# Mutating an antibody Fv against a YCII-related domain-containing protein

The target is a YCII-related domain-containing protein from the Terrabacteria group.

Target sequence: MEYLYRLTLIKRLLKEENWTKADEKIVTDHFHHLKSWTEEGKVVMAGRTTNEDASQFGIVIFYATNAQEAEHMMNEDPAIKKGIMKGELFPFKIALQG

Starting Fv, with heavy (H:) and light (L:) chains each numbered sequentially: VH: EVKLHQSGAELVNPGASVKISCKAPGYTNRVNHWEWVKQRPGHGLEWIGEIRLFPRIINYNEKFKDKATFTADTSSNTAYMQLSSLTSDDSAVYYCAKDFYYYWGQGTTVTVSS VL: DIELTQSPSSMYASLGERVTITCKASQDVDGWLNWFQQKPGKSPKTLIYHATQLMDGVPSRFSGSGSGQDYSLIISSLEFEDMGIYYCLQDVTELDTFGGGTKLELK

Predicted complex (target, then binder):
Amino acid sequence: MEYLYRLTLIKRLLKEENWTKADEKIVTDHFHHLKSWTEEGKVVMAGRTTNEDASQFGIVIFYATNAQEAEHMMNEDPAIKKGIMKGELFPFKIALQG
Amino acid sequence: EVKLHQSGAELVNPGASVKISCKAPGYTNRVNHWEWVKQRPGHGLEWIGEIRLFPRIINYNEKFKDKATFTADTSSNTAYMQLSSLTSDDSAVYYCAKDFYYYWGQGTTVTVSS
Amino acid sequence: DIELTQSPSSMYASLGERVTITCKASQDVDGWLNWFQQKPGKSPKTLIYHATQLMDGVPSRFSGSGSGQDYSLIISSLEFEDMGIYYCLQDVTELDTFGGGTKLELK
């Protein structure tokens, strides 16, 4: 079944000057975690908006067997687990795909 | 799997300069971070420094701050290290790495002739 | 600068043996410690990041442990392709540091 989680940066990281090397490592781990899931076929796509204001967000569209598994998968995301992003889970339907 | 592609081997005279390139595939991580490493024959790995593009920060090992200069071209996803005033001590294999060592280049051998 | 001391500097081990390589930091690196493998004539390859996290595609016989100043790389059952030199690196600060390396040879 399809799910989506939306990612938002914590307030501190909305300003580029507040990023530490540790924050950058966590985001890098997050990217490679999603890349691995994409290669396994678990993630359909992941992306982020390119605006720089507080309304910026990312999305992950993925497969899980049920909502409980989907929430577990979301909370294993390094960015969520290490507390630099917040995630919000939605049941989802892929209506059209390129 | 993703690998970094470095420019080819260099045979150069003492006092010359070389510029090593390191090209990554086009995947876009929000963080754009590169590392450079030296390895002399029969020796261990030695960190030269790093370049971060967001925010833009360059950190050199004190030993290399007057030897190495880092640049990058984000449009071609390529980082560069220039080595200046070459001596025989600079003869080594030079590696690039990216994304906090997730990826490594194949190495570039620099040989400084007598 | 944070110094990393690897032990042993070299060792011999038999196929199937459990191998432990240690890395001691001169100060707390808070788990920001990586392990690399380098085979002769090849680039380094990252095995472990953040002290315990296995890099994608690395065999499960490799594991990392430790905290604070004391870290270990463990190979649960040595295989022939595991011969080479192993390095630790700390990246807790803006200045990364490699350990001196541990050469692993077949007995």

All structures and binding effects here are computed predictions, not laboratory measurements.

## H:Asn29→His and H:Val31→Thr

H:Asn29 hydrogen-bonds to the target's Thr28 and rests against Phe31, while H:Val31 touches Glu24 and Val27 (target residues carry no prefix). In this model, the two mutations appear to improve binding, and the candidate becomes the reference, the design on which further mutations are made and judged.

H:His29 keeps the Phe31 contact but gives up the hydrogen bond, which H:Thr31 now supplies. Threonine plausibly suits this spot because it adds a hydroxyl to valine's branched shape, though neither mutation is tested alone.

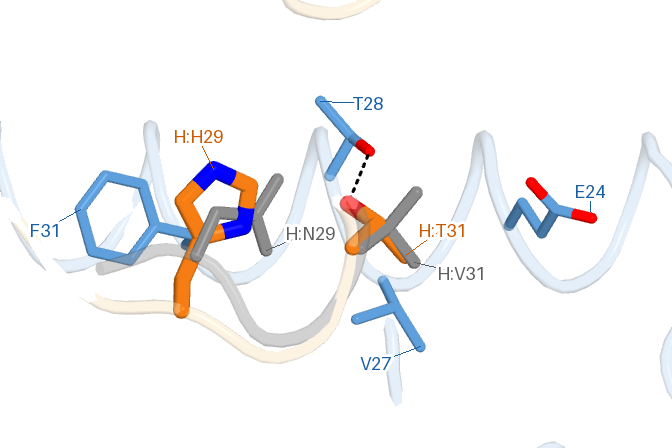
H:Val31→Thr and H:Asn29→His, with old side chains gray, new ones orange, and target Glu24, Val27, Thr28 and Phe31 blue. Only one of the repeated predictions is pictured each time, with dashes for its possible hydrogen bonds; a bond that most other predictions lack is treated as absent in the text.

## H:Arg30→Pro

H:Arg30 lies against Trp19 and Val27 and hydrogen-bonds to Gln56, close to the like charge of Arg48. What proline produces is much weaker predicted binding.

H:Pro30 touches only Phe31, the pose shifts, and H:Thr31 loses Val27 and Thr28. Arginine's reach apparently outweighs any repulsion, and proline may also distort the loop.

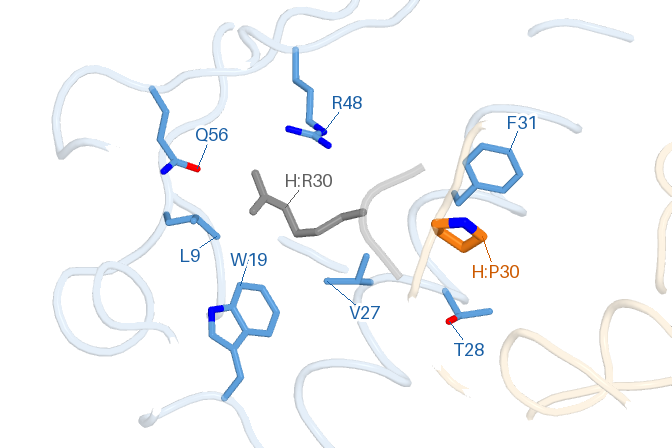
H:Arg30→Pro among target residues including Trp19, Val27, Phe31, Arg48 and Gln56.

## H:His29→Tyr and H:Arg56→Ile

H:His29 sits against Phe31, whereas H:Arg56 has no stable partner on the target. Introduced together, these mutations are a predicted setback for binding.

H:Tyr29 leaves Phe31 and only grazes Arg48, H:Ile56 makes no lasting contact, and H:Phe54 loses Trp19. Lost aromatic packing in either loop could be responsible.

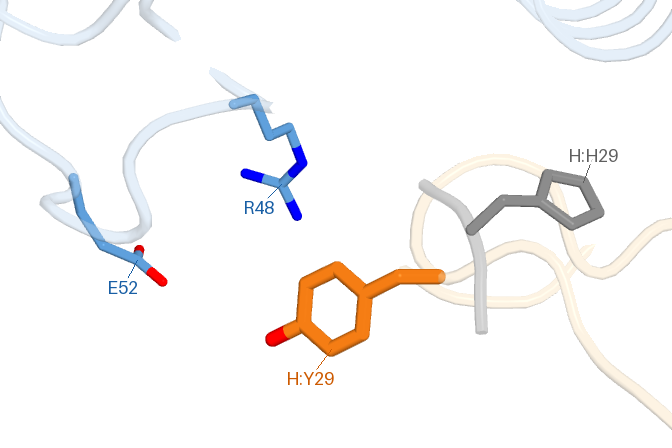
H:His29→Tyr near target Arg48 and Glu52, with the old binder laid onto the new pose.

## H:Phe100→Pro

H:Phe100, in CDR-H3, nestles among Lys21, Glu24, Lys25 and Thr28. The proline substitution sharply reduces predicted affinity.

The candidate cannot be placed reliably on the target, so there are no new contacts to read. Proline probably cannot replace a ring that spans two helical turns, and it constrains the backbone too.

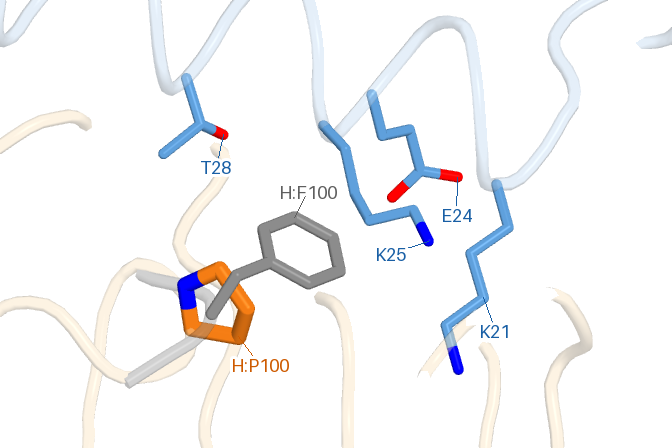
H:Phe100→Pro laid onto the earlier pose, beside target Lys21, Glu24, Lys25 and Thr28.

## H:Asp99→Tyr and L:Glu94→Asn

H:Asp99 contacts Thr28 and hydrogen-bonds to His32; L:Glu94 just brushes Lys21. With both mutations applied, binding is expected to be greatly reduced.

Again no trustworthy pose emerges. I suspect the bulky tyrosine, which replaces the more engaged residue, but the two effects cannot be separated.

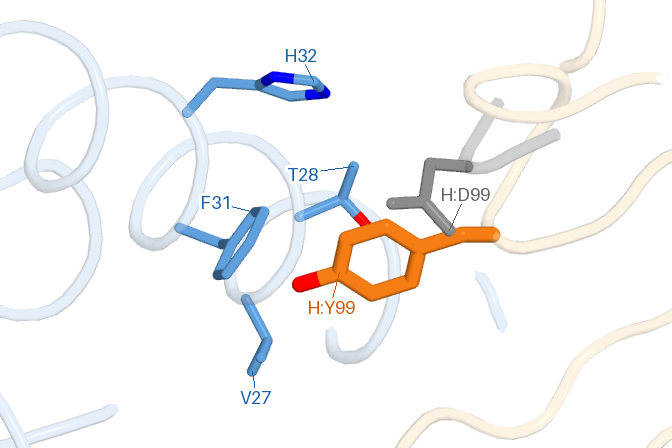
H:Asp99→Tyr with target Val27, Thr28, Phe31 and His32.

## H:Tyr102→Arg and L:Asp91→Asn

H:Tyr102 leans on Thr28 and His32 and hydrogen-bonds to Asp29. L:Asp91 holds Lys25 through packing, a salt bridge and a backbone hydrogen bond. Placed in the reference, this pair seems unfavorable to modelled binding.

H:Arg102 keeps the packing and forms a salt bridge with Asp29, but L:Asn91 retains only the backbone bond, and H:Arg30 loses Gln56. The new ion pair may not repay the looser hold on Lys25.

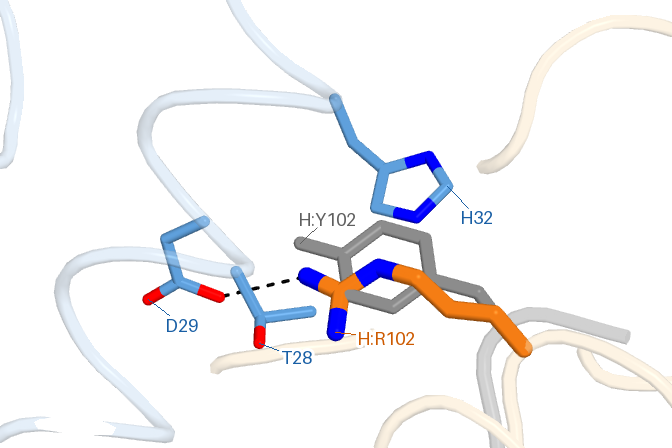
H:Tyr102→Arg with target Thr28, Asp29 and His32.

## H:Tyr102→Leu and L:Asp91→Ser

The same two residues change, the tyrosine beside Thr28, Asp29 and His32 and the aspartate paired with Lys25. In this model, the candidate appears far worse at binding.

H:Leu102 scarcely reaches Thr28, and L:Ser91 keeps just the backbone bond. H:Asp99 also loses Thr28 and His32, and L:Asp56 loses Ser36, suggesting that this whole stretch of helix is held more loosely.

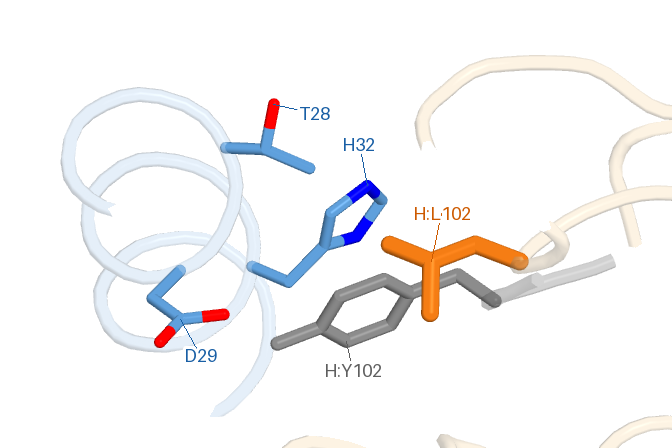
H:Tyr102→Leu with target Thr28, Asp29 and His32.

## H:His33→Asn

H:His33, in CDR-H1, makes no consistent contact with the target. Asparagine here yields tighter predicted binding, and this candidate becomes the reference.

H:Asn33 only skims Thr28, so the contacts do not explain the gain. A smaller side chain might let neighboring loops settle better.

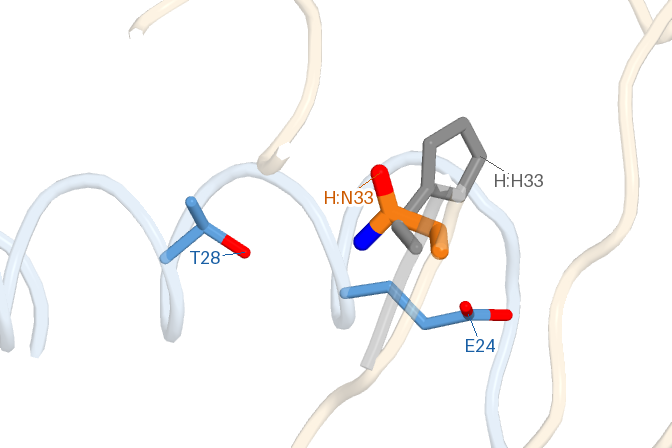
H:His33→Asn with target Glu24 and Thr28.

## L:Tyr49→Trp and L:Asp91→Ala

The framework residue L:Tyr49 touches Asp29, and L:Asp91 pairs with Lys25. Together, the mutations set computed binding back.

L:Trp49 reaches both Lys25 and Asp29, and L:Gln53 gains a hydrogen bond to Asp29. However, L:Ala91 keeps only the backbone bond, and H:Thr31 loses Val27. The additions probably fail to replace the aspartate's side-chain grip on Lys25.

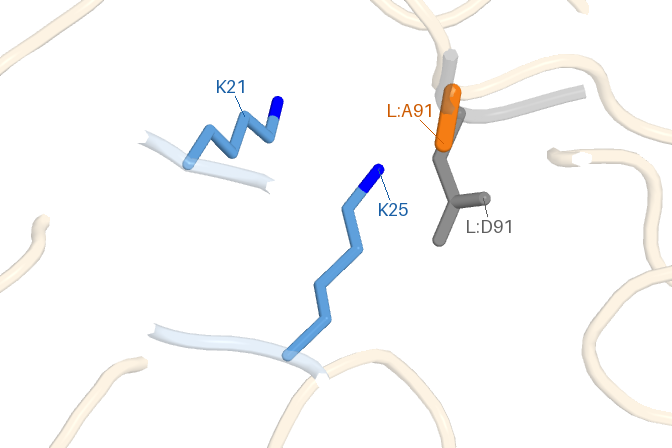
L:Asp91→Ala with target Lys21 and Lys25.

## L:Val92→Tyr

L:Val92, in CDR-L3, makes only glancing contact with Lys25. The substitution is about neutral for predicted affinity and is not kept.

Tyrosine engages Lys25 no more than valine does, so its extra bulk seems to go unused.

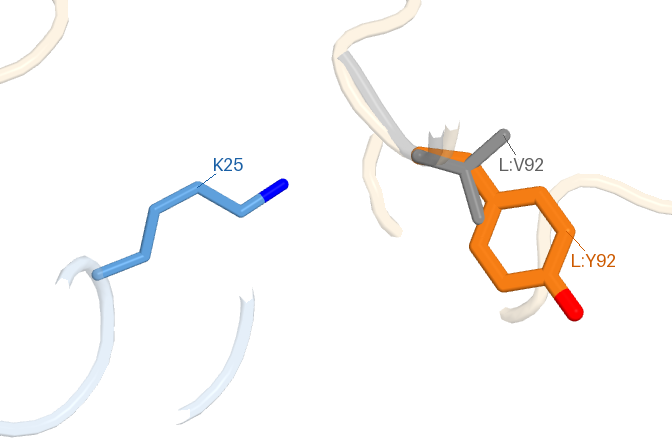
L:Val92→Tyr with target Lys25.

## H:Phe100→Tyr

This mutation adds a hydroxyl to the ring lying among Lys21, Glu24, Lys25 and Thr28. With it applied, binding is expected to be reduced.

H:Tyr100 keeps all four contacts and even hydrogen-bonds to Glu24, but H:Arg52 loses its packing against Glu24, and L:Trp32 loses Ala22. Accommodating the hydroxyl may cost the neighbors more than the bond returns.

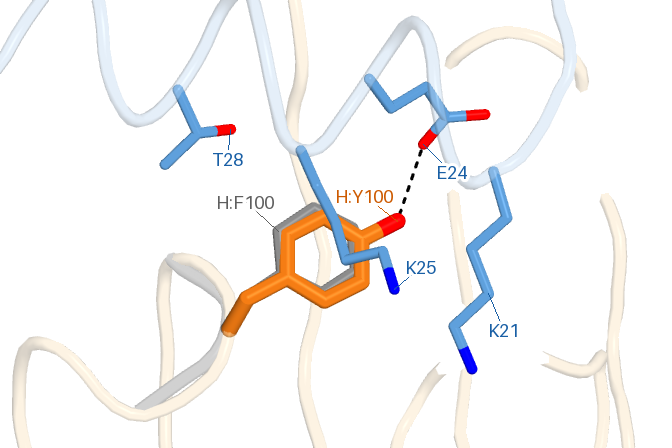
H:Phe100→Tyr with target Lys21, Glu24, Lys25 and Thr28.

## H:Pro55→Phe and L:Trp32→Glu

H:Pro55, in CDR-H2, touches Glu16, while L:Trp32, in CDR-L1, covers Ala22, Lys25 and Ile26. The pair seems largely inconsequential for predicted binding, and the reference stands.

H:Phe55 spreads over Glu16, Trp19 and Glu24, and L:Glu32 trades packing for a salt bridge with Lys25. H:Arg56 now pairs with Glu16, and L:His50 hydrogen-bonds to Asp29. Gains and losses may simply cancel.

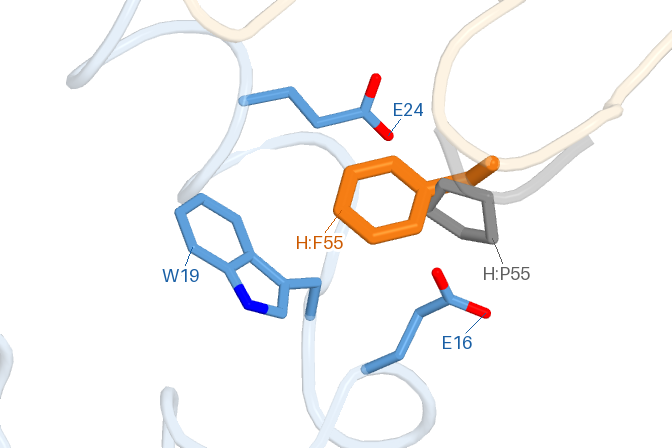
H:Pro55→Phe with target Glu16, Trp19 and Glu24.

## H:Thr28→Asn and L:Tyr49→Val

H:Thr28 grazes Phe31, and L:Tyr49 rests on Asp29. In this model, the candidate appears to bind about as well as the reference, which stays.

H:Asn28 remains marginal, and L:Val49 has no persistent contact. The tyrosine's packing against Asp29 therefore looks dispensable.

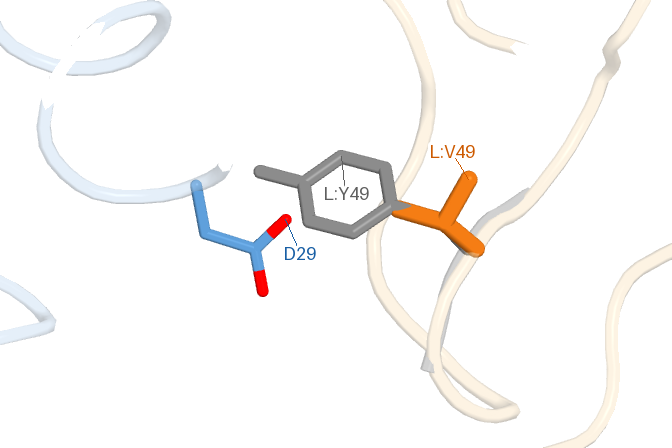
L:Tyr49→Val with target Asp29.

## H:Pro55→Lys and L:Trp32→Glu

The proline beside Glu16 now becomes lysine, and the tryptophan over Ala22, Lys25 and Ile26 again becomes glutamate. What this produces is tighter predicted binding, and both mutations enter the reference.

H:Lys55 hydrogen-bonds to the backbone of Trp19, and L:Glu32 bridges to Lys25. H:Arg56 pairs with Glu16, while H:Phe54 and H:Asp99 add packing against Glu24 and His32, respectively. In exchange, H:Tyr102 loses Thr28 and Asp29, and L:Asp91 its packing against Lys25.

Only H:55 distinguishes this candidate from the phenylalanine version, so lysine is the better partner for L:Glu32 in the model. A flexible, positive donor plausibly suits the acidic neighborhood of Glu16, Glu17 and Glu24. The contribution of L:Glu32 itself remains unknown.

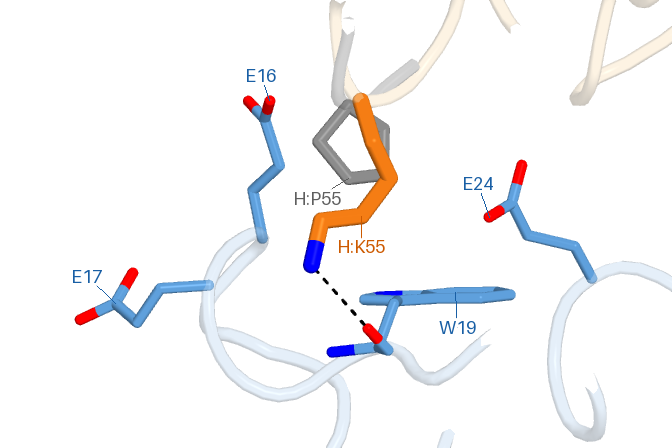
H:Pro55→Lys with target Glu16, Glu17, Trp19 and Glu24.

## H:Tyr27→Arg and L:Asp91→Tyr

H:Tyr27 lies against Phe31, and L:Asp91 has its salt bridge and backbone bond to Lys25. Introduced together, the mutations are roughly neutral for modelled binding and are not carried forward.

H:Arg27 finds no regular partner. L:Tyr91 keeps the backbone bond and lies along Lys25, while H:Tyr102 regains Thr28 and Asp29. Packing may stand in for the lost charge, especially now that L:Glu32 also pairs with Lys25.

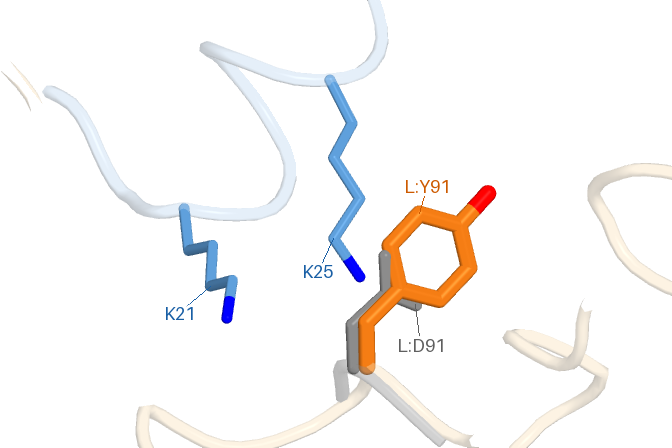
L:Asp91→Tyr with target Lys21 and Lys25.

## H:Arg52→Gln and H:Tyr102→Leu

H:Arg52 lies across Lys21 and Glu24, forming a salt bridge with the latter; H:Tyr102 touches His32. These substitutions greatly reduce predicted affinity.

Both replacements make only faint contact, H:Gln52 with Lys21 and Glu24, and H:Leu102 with Thr28. H:Phe54 loses Glu24, and the backbone bond of L:Asp91 moves from Lys25 to Lys21. The missing salt bridge is a likely cause, but H:Leu102 also appears in an earlier large drop.

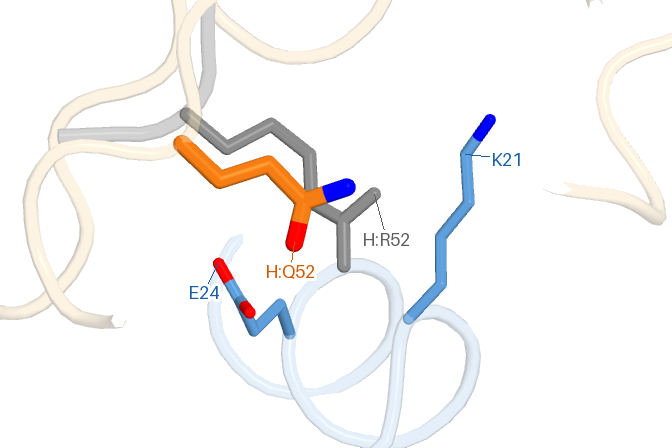
H:Arg52→Gln with target Lys21 and Glu24.

## H:Arg52→Lys and L:Thr93→Met

Here the residue spanning Lys21 and Glu24 changes shape but keeps its charge. L:Thr93 makes a backbone hydrogen bond to Lys21. With both mutations applied, binding is predicted to fall.

H:Lys52 preserves the salt bridge but not the packing, and H:Glu50 loses its bridge to Lys21. Since L:Met93 keeps the backbone bond, I suspect the loss of arginine's broad, flat guanidinium, though that change is not isolated.

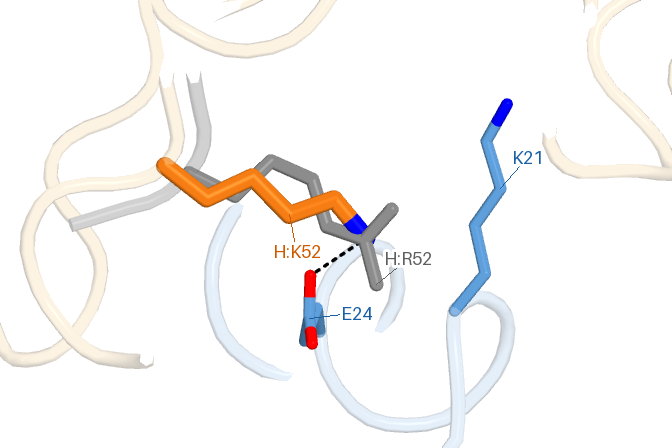
H:Arg52→Lys with target Lys21 and Glu24.

## H:Phe54→Gly and L:Asp91→Glu

H:Phe54 contacts Glu16, Trp19 and Glu24, and L:Asp91 holds Lys25. Placed in the reference, the pair seems unfavorable to computed binding.

H:Gly54 hardly reaches Glu16. L:Glu91 keeps the salt bridge and adds packing against Lys25, but lacks the backbone bond. Losing either the ring or that bond could explain the decline.

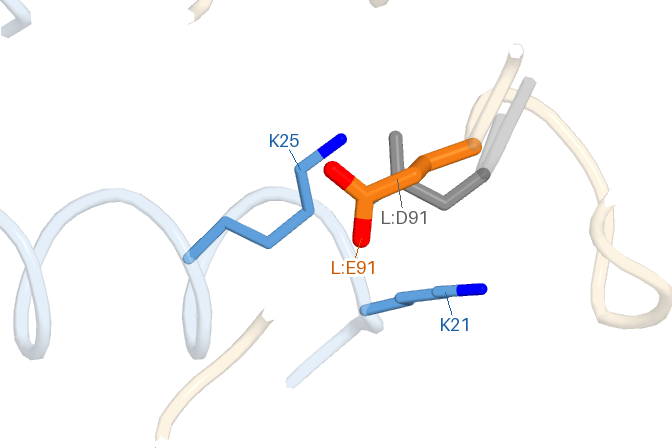
L:Asp91→Glu with target Lys21 and Lys25.

## The final design and what the target wants

The best design carries H:Asn29→His, H:Val31→Thr, H:His33→Asn, H:Pro55→Lys and L:Trp32→Glu. It is predicted to bind far better than the starting Fv, with a confidently modelled interface.

Final sequence: VH: EVKLHQSGAELVNPGASVKISCKAPGYTHRTNNWEWVKQRPGHGLEWIGEIRLFKRIINYNEKFKDKATFTADTSSNTAYMQLSSLTSDDSAVYYCAKDFYYYWGQGTTVTVSS VL: DIELTQSPSSMYASLGERVTITCKASQDVDGELNWFQQKPGKSPKTLIYHATQLMDGVPSRFSGSGSGQDYSLIISSLEFEDMGIYYCLQDVTELDTFGGGTKLELK

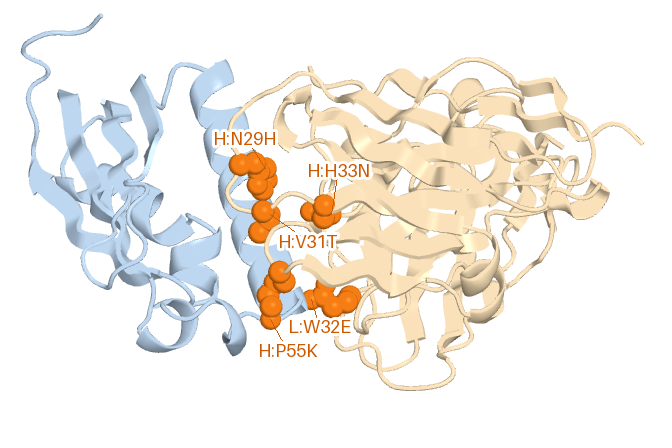
The final complex, with the target pale blue, the binder pale orange and side chains that differ from the start as orange spheres.

The predictions favor a binder centered on the helical face from Lys21 to His32, with phenylalanine at H:100 and arginine at H:52. Acidic side chains meet the two lysines: H:Glu50 and L:Asp96 at Lys21, and L:Glu32 and L:Asp91 at Lys25. H:Thr31 offers Thr28 a hydroxyl, while H:Asp99, H:Tyr102 and H:Tyr103 gather around His32. Toward Glu16 and Trp19, the favored arrangement combines the long H:Arg30, the aromatic H:Phe54 and positive charges at H:55 and H:56. Asparagine is preferred to histidine at H:33.

The predictions argue against proline at H:30 or H:100, and against even an added hydroxyl at H:100. Paired mutations caution, less firmly, against bulk at H:99, leucine at H:102, shorter side chains at H:52 and small neutral ones at L:91. The substitutions tried at H:28 and L:92, and valine at L:49, appear tolerated but bring no predicted gain.